The target is a DUF4312 family protein from Bacillota.

Target sequence: MYKELKHTLSLRGTGESKERAFNDVFSQIKPLVAKTFSNIVLQIEPQEVEVVSAIETSYTEKFLGILFPRKRIRYDIAVNITVRLRMIDMTEIQFEKRNEELSTVQRVLRMQ

Starting antibody Fv, numbered sequentially along each chain: VH: EVQLVESGGGLVQPGGSLRLSCEASEITISNYLMNWVRQAPGKGLEWVSIIWKKGYTNYADSVKGRFTISRDNSKNTMYLQMNSLRAEDTAVYYCARDSGSFYFDFWGQGTLVTVSS VL: QSVLTQPPSVSAAPGQKVTISCSGSSSNIGGYDVSWYQQLPGTAPKLLIYDNNKRPSGIPDRFSGSKSGTSATLGITGLQTGDEADYYCGTYDRSLNASVFGGGTKLTVL

Predicted structure:
């Protein structure tokens, strides 16, 4: 019933700060785990974060033409995140099957 | 000049298998995020798979469990092993270099895979 | 069905201007920079625009790009017959954890 496993997710993110780029990655963990596993997920605990690609791109924007140049920075990352998953494995649950139908007589009596 | 050359396409029956190759020149393929992108005849581009610098892989849902991307660093070559092929897998398959910033800066010429009975 | 929506075709006369739209959602264009690819007849795609509005070396400045909200636009001025091609937008989608493309737009120069 209760099950633990480690799973590695490979995710990409972007942001105008390093924190926002990583938060973009982290926001994808829960939906991806839910899509990947059919079990009921109780807890997702990040264990390791390995940065595979990290790119800082900077450029200058001119506000109102030439008067107020602004530096803009973007961070693009690709990371592997190893998580420990705590789950309920529903495949071992035996459900008692019940099929409840009203007979024709019972349906008529209840309508009255 | 960076060149990516695909090979291994051909005609195959449904349920069959093919292995595509992408040989790179002027770059060391293991230093990049590398992708397969396919294009069905008369249709648009569809992302298929990525292999990361450290060998981690990901796949489109439509091919997951049937296709395997891999790399042989000694041959500077990326592969796509395609199993349990279906008619909808018929396409030109391109290898493409990922910039690391969500765009593909170099593309191969493509190799045609036809899945037909 | 492509994740990003493009008009199937556009046309204009030589020397004129055309725009090609690319419509997405907050999970893709709304959060990630857009690229554009030119595919000449019988050839592989080629990067035309990256980071919404930047041109690789060798791409003339008559090609331009922009992004607003969940939509992106490719602009082409001074149209030439050699510009007849299919044009694709592309980006990342965080809901799919995947690269995604538009359905493509065929440009005809009349």
């Amino acid at each position: 019933m209760y099950k633990e496993l480690k799973h590695t997710l490979s995710l990409r993110g972007t942001g105008e700060s390093k924190e926002r780029a990583f938060n973009d990655v982290f926001s994808q963990i829960k939906p991806l785990v839910a899509k990947t596993f059919s079990n009921i997920v109780l807890q997702i605990e990040p264990q390791e974060v390995e940065v595979v690609s990290a790119i800082e791109t900077s450029y200058t924007e001119k506000f109102l033409g030439i008067l107020f140049p602004r530096k803009r920075i973007r961070y693009d990352i690709a990371v592997n995140i190893t998580v420990r998953l705590r789950m309920i494995d529903m495949t071992e649950i035996q459900f008692e099957k019940r099929n409840e139908e009203l007979s024709t007589v019972q349906r008529v009596l209840r309508m009255q | 000049e960076v060149q990516l050359v695909e090979s291994g396409g051909g005609l195959v029956q449904p349920g069959g298998s093919l292995r595509l190759s992408c040989e790179a020149s002027e770059i060391t393929i293991s230093n990049y995020l590398m992708n397969w992108v396919r294009q069905a005849p008369g249709k648009g581009l569809e992302w298929v798979s990525i292999i990361w610098k450290k060998g981690y892989t990901n796949y489109a849902d439509s091919v997951k469990g049937r296709f395997t991307i891999s790399r042989d660093n000694s041959k500077n070559t990326m592969y796509l092993q395609m199993n349990s092929l279906r008619a909808e897998d018929t396409a030109v398959y391109y290898c493409a270099r990922d910039s690391g910033s969500f765009y593909f800066d170099f593309w191969g010429q493509g190799t045609l895979v036809t899945v037909s009975s | 069905q492509s994740v990003l929506t493009q008009p199937p075709s556009v046309s204009a006369a030589p020397g004129q201007k055309v725009t090609i739209s690319c419509s997405g959602s907050s999970s893709n264009i709304g959060g990630y920079d857009v690229s554009w690819y030119q595919q000449l007849p019988g050839t592989a795609p080629k990067l035309l625009i990256y980071d919404n509005n930047k041109r690789p070396s060798g791409i003339p400045d008559r090609f331009s790009g922009s992004k607003s909200g969940t939509s992106a636009t490719l602009g082409i001025t001074g149209l030439q017959t050699g510009d007849e091609a299919d044009y694709y937008c592309g980006t990342y989608d965080r809901s799919l954890n995947a690269s995604v493309f538009g359905g493509g737009t065929k440009l005809t120069v009349l």

All structures and binding effects here are computed, not measured, and may be mistaken.

Round 1, VL S99Q: no real departure from the parent sequence in predicted affinity. The serine, in CDR-L3, has no steady partner on the target, and the longer glutamine only grazes target R12. The extra reach seems to add little, and the serine stays.

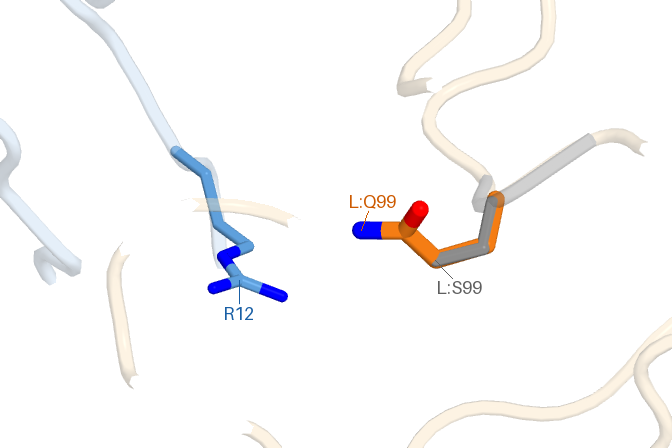
VL S99Q beside target R12, with the old side chain in gray, the new one in orange and the target in blue. The close-ups each come from a single predicted structure, whose polar contacts are dashed; the text follows the consensus of the predictions, so the two can differ.

In round 2, VH S101A is predicted to weaken binding relative to the parent sequence. This CDR-H3 serine hydrogen-bonds to target D76. Alanine, lacking the hydroxyl, merely brushes target R12, I55, R74 and D76, and neighboring VH F102 loses contact with target T14. The missing hydrogen bond is the likely cost, and the mutation is dropped.

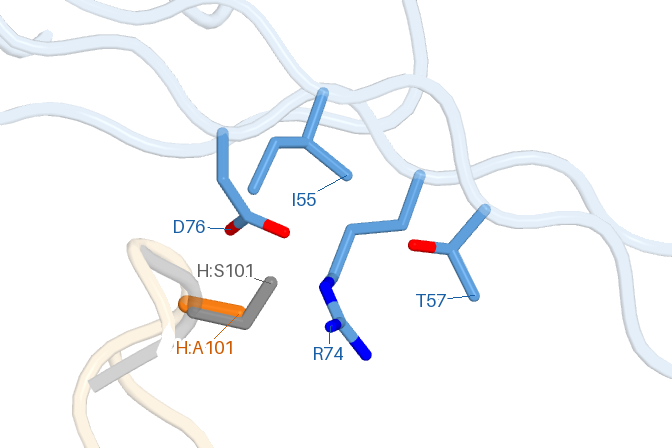
VH S101A with target I55, T57, R74 and D76.

Against the parent sequence, VL Y92L in round 3 is predicted to make a poorer binder. The CDR-L3 tyrosine lies against target R12 and hydrogen-bonds to target Q28, whereas leucine keeps only the R12 contact. VL N97 also loses its bond to target Q28, and VH W52 parts from target V79. A new salt bridge between VH D61 and target K35 apparently does not compensate, so tyrosine stays.

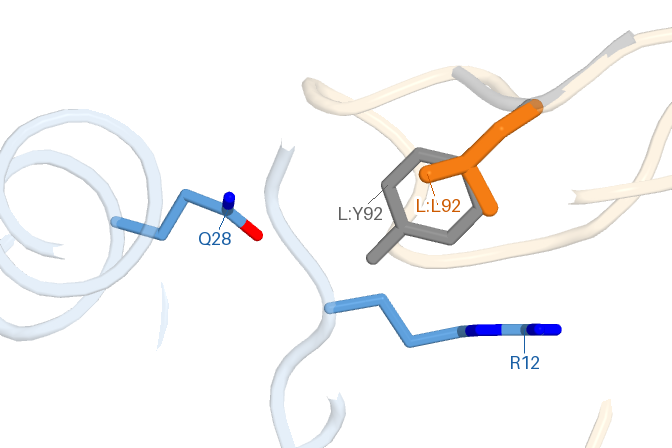
VL Y92L with target R12 and Q28.

In round 4, VL D33R leaves the modelled hold on the target tighter than that of the parent sequence. The CDR-L1 aspartate forms a salt bridge with target R74. Arginine instead pairs with target D76, hydrogen-bonds to target T14 and rests against R74. These new interactions plausibly outweigh both the lost bridge and the closeness of like charges. VL D33R becomes part of the parent sequence.

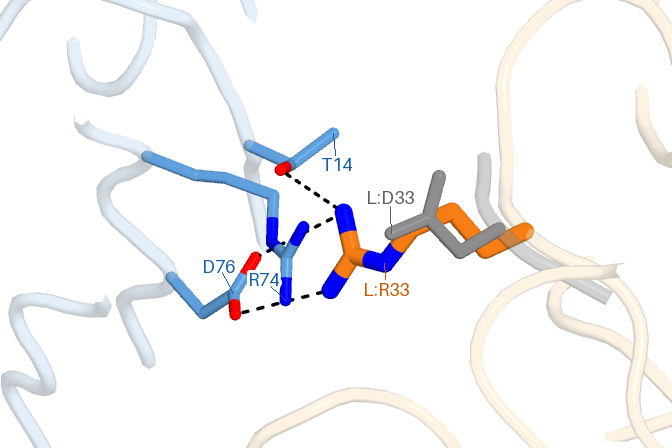
VL D33R among target T14, R74 and D76.

A note on round 5: VH S101L weakens predicted affinity for the target. Leucine makes nonpolar contact with target I55 and D76 but cannot supply the serine's hydrogen bond to D76. As with alanine, the result suggests that this carboxylate is better served by a polar partner than by hydrocarbon. The parent sequence keeps its serine.

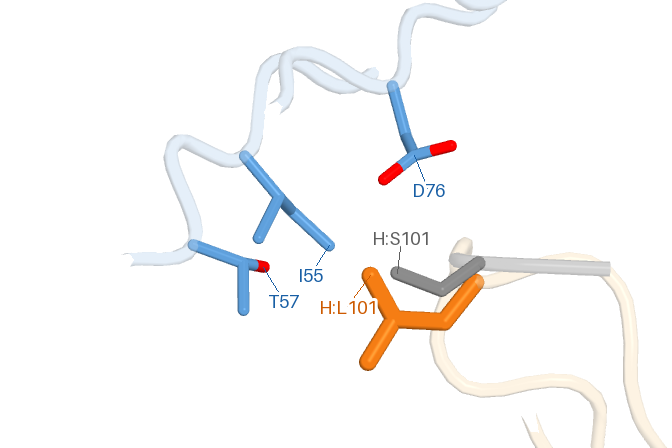
VH S101L with target I55, T57 and D76.

Introduced into the parent sequence in round 6, VH Y56R is a neutral change for predicted binding. The CDR-H2 tyrosine sits against target T8 and N80. Arginine preserves those contacts and adds hydrogen bonds to target S10 and the T8 backbone, while VL R94 loses a bond to target S27. The gains may be offset by that loss or by the cost of ordering a flexible side chain. The mutation is not kept.

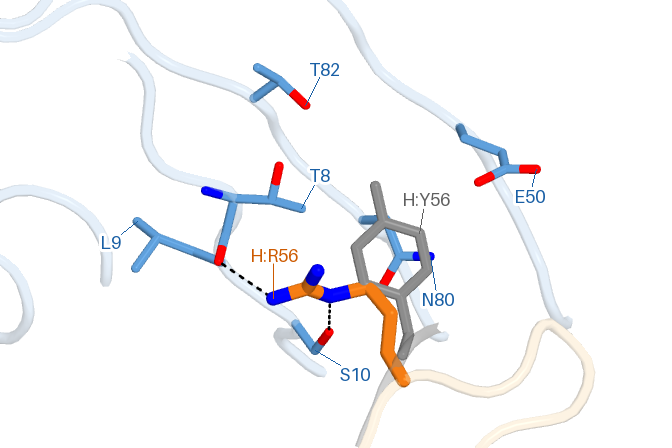
VH Y56R with target residues including T8, S10, E50 and N80.

Round 7, VL Y92E: a decline in predicted affinity from the parent sequence. Glutamate forms a salt bridge with target R12, giving up the ring's packing there and the hydrogen bond to target Q28. VL Y32 also stops resting against target D24. A complementary charge seems a poor substitute for an aromatic face at this position, and tyrosine is retained.

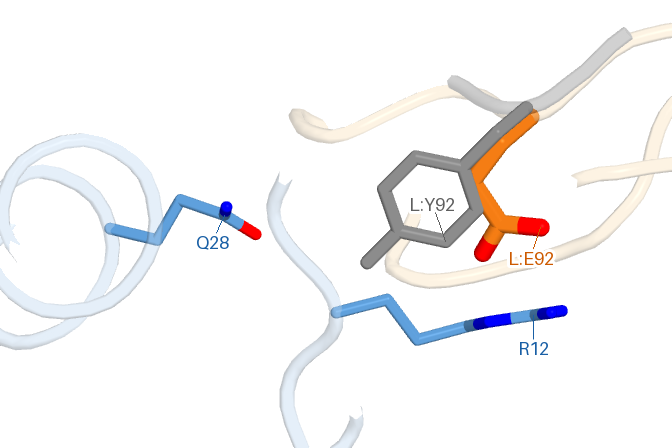
VL Y92E beside target R12 and Q28.

In round 8, VH F102L is predicted to weaken binding sharply. In the parent sequence, this CDR-H3 phenylalanine spreads across target R12, G13, T14 and D76, but leucine reaches only R12. Glycine leaves a strand's backbone exposed, and a flat ring probably covers that surface in a way a branched side chain cannot. The mutation is discarded.

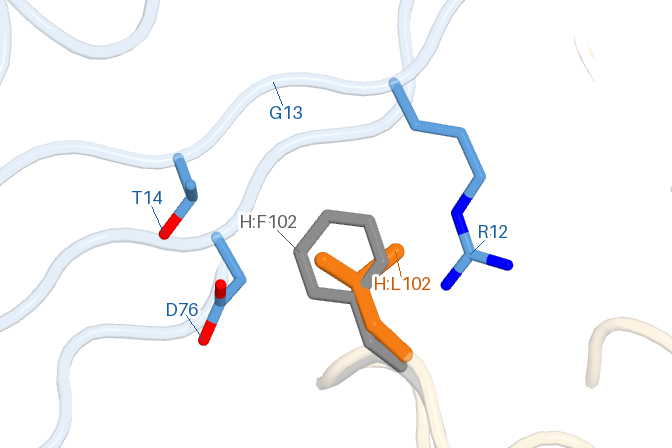
VH F102L with target R12, G13, T14 and D76.

Against the parent sequence, VL Y92W in round 9 is predicted to leave binding essentially unchanged. Tryptophan still lies against target R12 but lacks the hydrogen bond to target Q28. Leucine and glutamate also lose that bond yet fare worse, which suggests that a broad aromatic ring matters more here than the hydroxyl. With nothing gained, tyrosine remains.

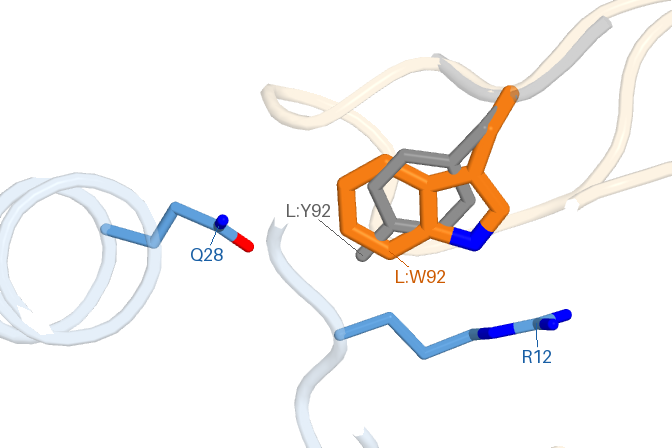
VL Y92W near target R12 and Q28.

In round 10, VH G100D leaves the computed hold on the target about as it is in the parent sequence. The CDR-H3 glycine only skims target R12, S53, I55 and D76. Aspartate hydrogen-bonds to S53 and leans on I55, while elsewhere VL K54 comes close to the like charge of target R74. That repulsion, or the cost of stripping water from a carboxylate, may cancel the gain. Glycine stays.

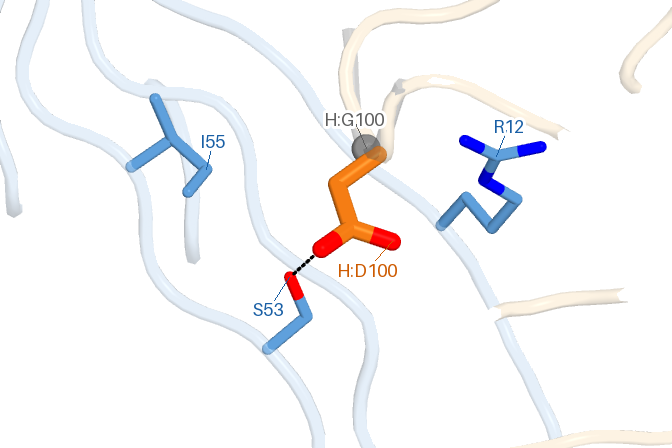
VH G100D with target R12, S53 and I55.

A note on round 11: VH W52F leaves predicted affinity much as it is. The CDR-H2 tryptophan covers target S10, L11, R12, V52, A78 and V79. The smaller phenylalanine lets go of L11 and V79, and VH K53 loses contact with target V52. The full bulk of tryptophan thus appears dispensable on this patch of sheet, though the mutation is not carried forward.

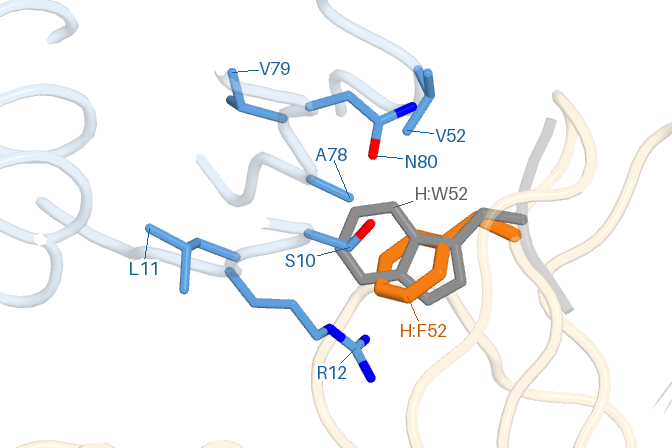
VH W52F with target S10, L11, R12, V52, A78, V79 and N80.

Introduced in round 12, VL G31S is expected to be neutral for binding. Glycine and serine alike make only glancing contact with target T14 from CDR-L1. The position seems too peripheral for a small added side chain to matter, and the parent sequence is unchanged.

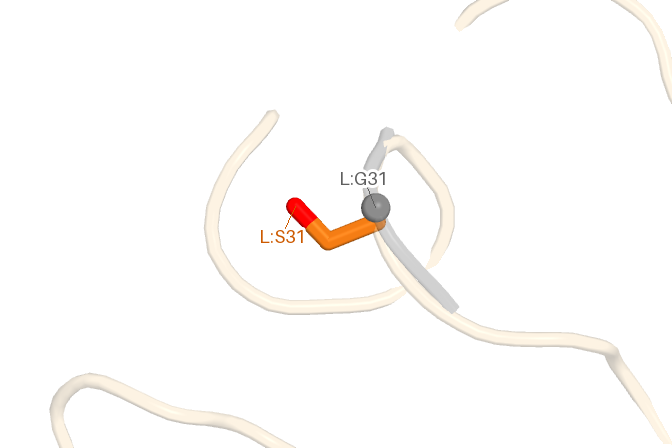
VL G31S, with no target residue near enough to be drawn.

Round 13, VH F102R: a steep decline in predicted affinity from the parent sequence. Arginine touches target R12 and hydrogen-bonds to its backbone, but brings like charges together and abandons target G13, T14 and D76. VH K53, VH Y56 and VL Y92 lose packing with target V52, T8 and R12 respectively, although VL L96 gains a backbone hydrogen bond to target K35. Since uncharged leucine also fares badly, loss of the ring is the likely common cause. Phenylalanine stays.

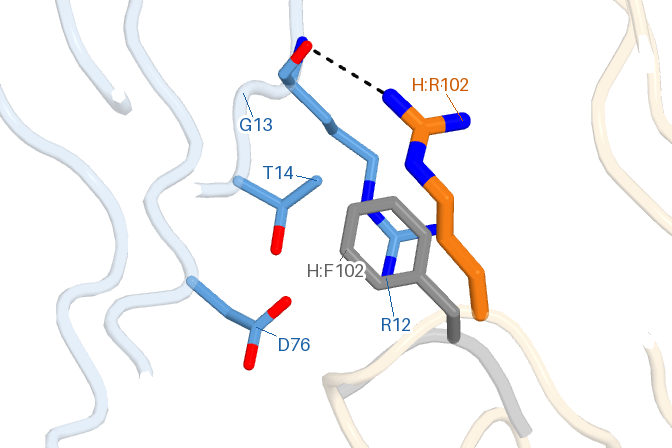
VH F102R among target R12, G13, T14 and D76.

In round 14, VL N97D is predicted to weaken binding greatly relative to the parent sequence. Both asparagine and aspartate rest against target L32 from CDR-L3, so the contacts do not explain the drop. One possibility is that a charge is much harder to accommodate than a neutral amide beside this hydrophobic helix residue. The mutation is dropped.

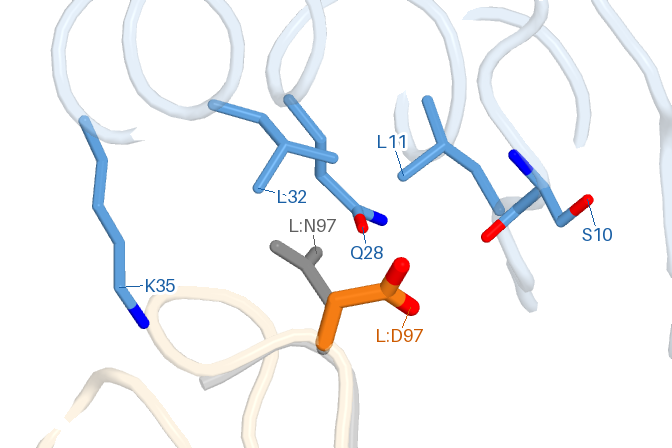
VL N97D with target S10, L11, Q28, L32 and K35.

Against the parent sequence, VH W52Y in round 15 is predicted to make a better binder. Tyrosine keeps contact with target S10, V52 and A78 while releasing L11, R12 and V79, and VH K53 again parts from target V52. Nearby, VH Y56 leaves target T8, settles against target E50 and V52, and hydrogen-bonds to E50. Phenylalanine brings no such gain, so the hydroxyl may help indirectly by favoring this rearrangement. VH W52Y joins the parent sequence.

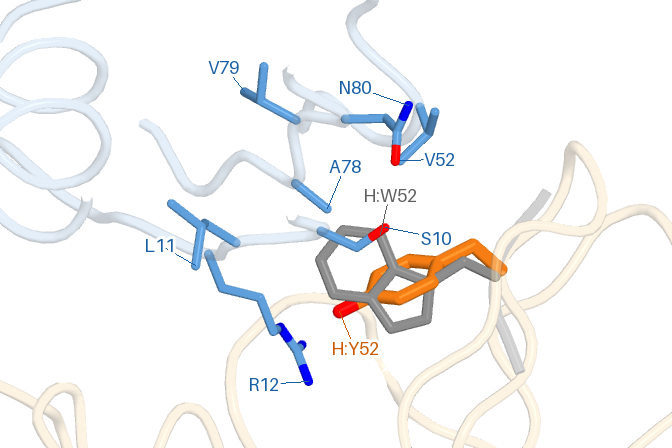
VH W52Y with target S10, L11, R12, V52, A78, V79 and N80.

In round 16, VH G100N leaves the modelled hold looser than that of the parent sequence. Like glycine, asparagine only grazes target R12, S53, I55 and D76. Elsewhere, VH L33 gains contact with target R12 and VH K53 with target S53, but VH Y56 loses its packing against target E50 and V52, as does VL N97 against target L11. The cost is probably in these indirect losses, and glycine is retained.

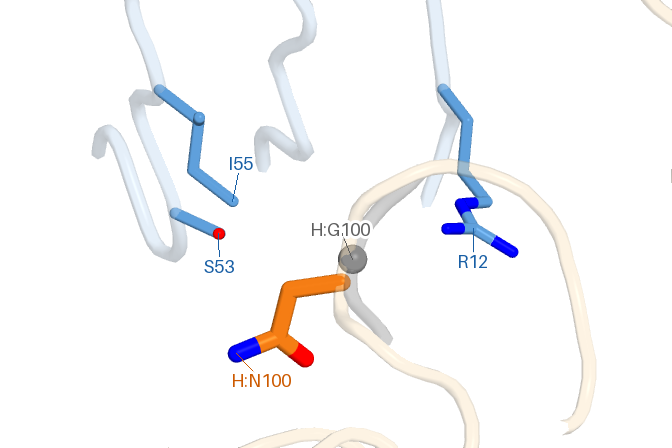
VH G100N beside target R12, S53 and I55.

A note on round 17: VH K54V lowers predicted affinity for the target. The CDR-H2 lysine lies along target E50 and V52 and forms a salt bridge with E50, whereas valine touches only V52. VH Y56 trades its packing against those residues for target T8, and VL N97 loses target L11. The lysine's charge and reach both plausibly contribute, and it stays in the parent sequence.

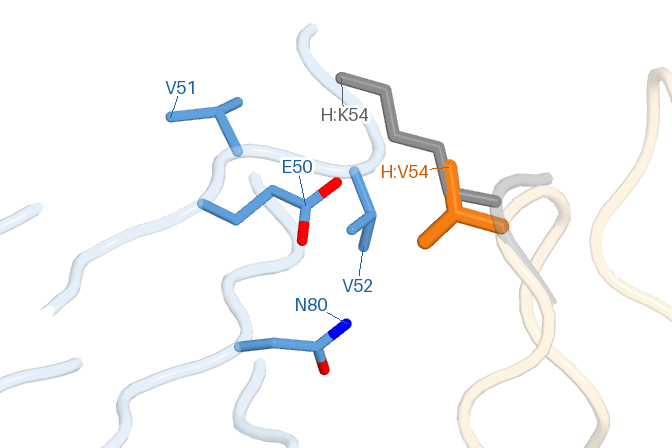
VH K54V with target E50, V51, V52 and N80.

Introduced into the parent sequence in round 18, VL S95D is a neutral change for computed binding. The CDR-L3 serine has a backbone hydrogen bond with target K35, while aspartate just brushes target L32 and K35 and forms no salt bridge. Either the bond is worth little or a loose attraction to the lysine makes up for it. The mutation is not kept.

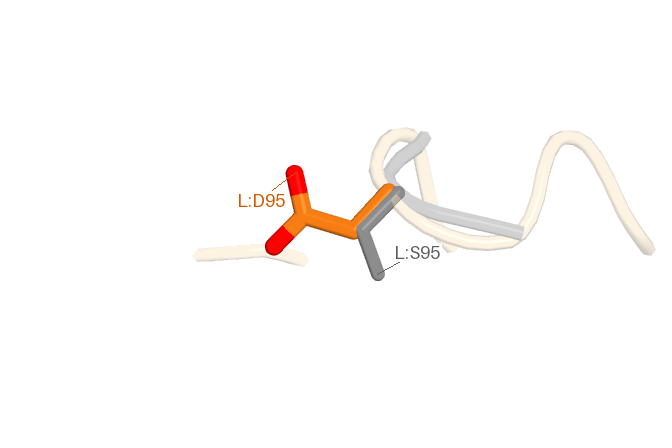
VL S95D, with no target residue close enough to be shown.

The best design overall is VL D33R + VH W52Y, which is predicted to bind far better than the starting design and has a confidently modelled interface.

Final design: VH: EVQLVESGGGLVQPGGSLRLSCEASEITISNYLMNWVRQAPGKGLEWVSIIYKKGYTNYADSVKGRFTISRDNSKNTMYLQMNSLRAEDTAVYYCARDSGSFYFDFWGQGTLVTVSS VL: QSVLTQPPSVSAAPGQKVTISCSGSSSNIGGYRVSWYQQLPGTAPKLLIYDNNKRPSGIPDRFSGSKSGTSATLGITGLQTGDEADYYCGTYDRSLNASVFGGGTKLTVL

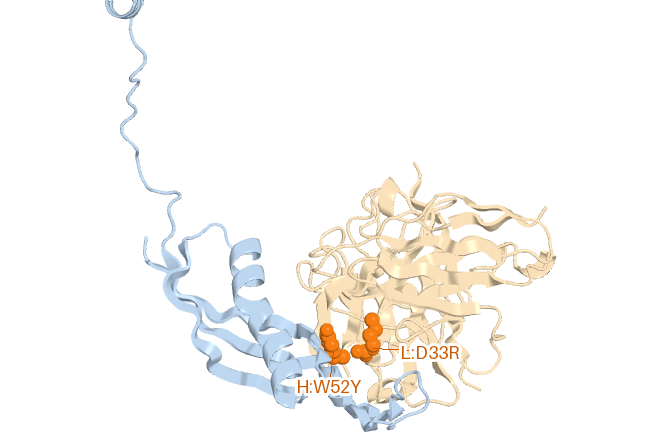
The whole final complex, with the target in pale blue, the binder in pale orange and the side chains of VL D33R + VH W52Y as orange spheres.

Against this target, the predictions favor aromatic rings around the strand that carries target R12, G13 and T14. VH 102 is best left as phenylalanine, since leucine and arginine both carry large penalties. VL 92 accepts tyrosine or tryptophan against target R12, but loses ground with leucine or even a salt-bridging glutamate. At VH 52, over target S10, V52 and A78, tyrosine is preferred to tryptophan, while phenylalanine only matches tryptophan.

Around these rings, the models favor well-placed polar partners for the target's acidic residues. Target D76 is best met by arginine at VL 33 and the serine hydroxyl at VH 101, and target E50 by lysine at VH 54, with VH Y56 alongside. The salt bridges from VH D98 to target R12 and from VL D51 to target R74 appear in both the starting and final designs, but their worth is untested.

The predictions argue against aliphatic replacements at VH 101 and VH 54, against asparagine at VH 100, and strongly against aspartate in place of the neutral VL N97 beside target L32. The mutations tried at VL 31, VL 95 and VL 99 make little difference, and the new hydrogen bonds from VH Y56R or VH G100D bring no predicted gain. An added contact is therefore best judged together with what it displaces.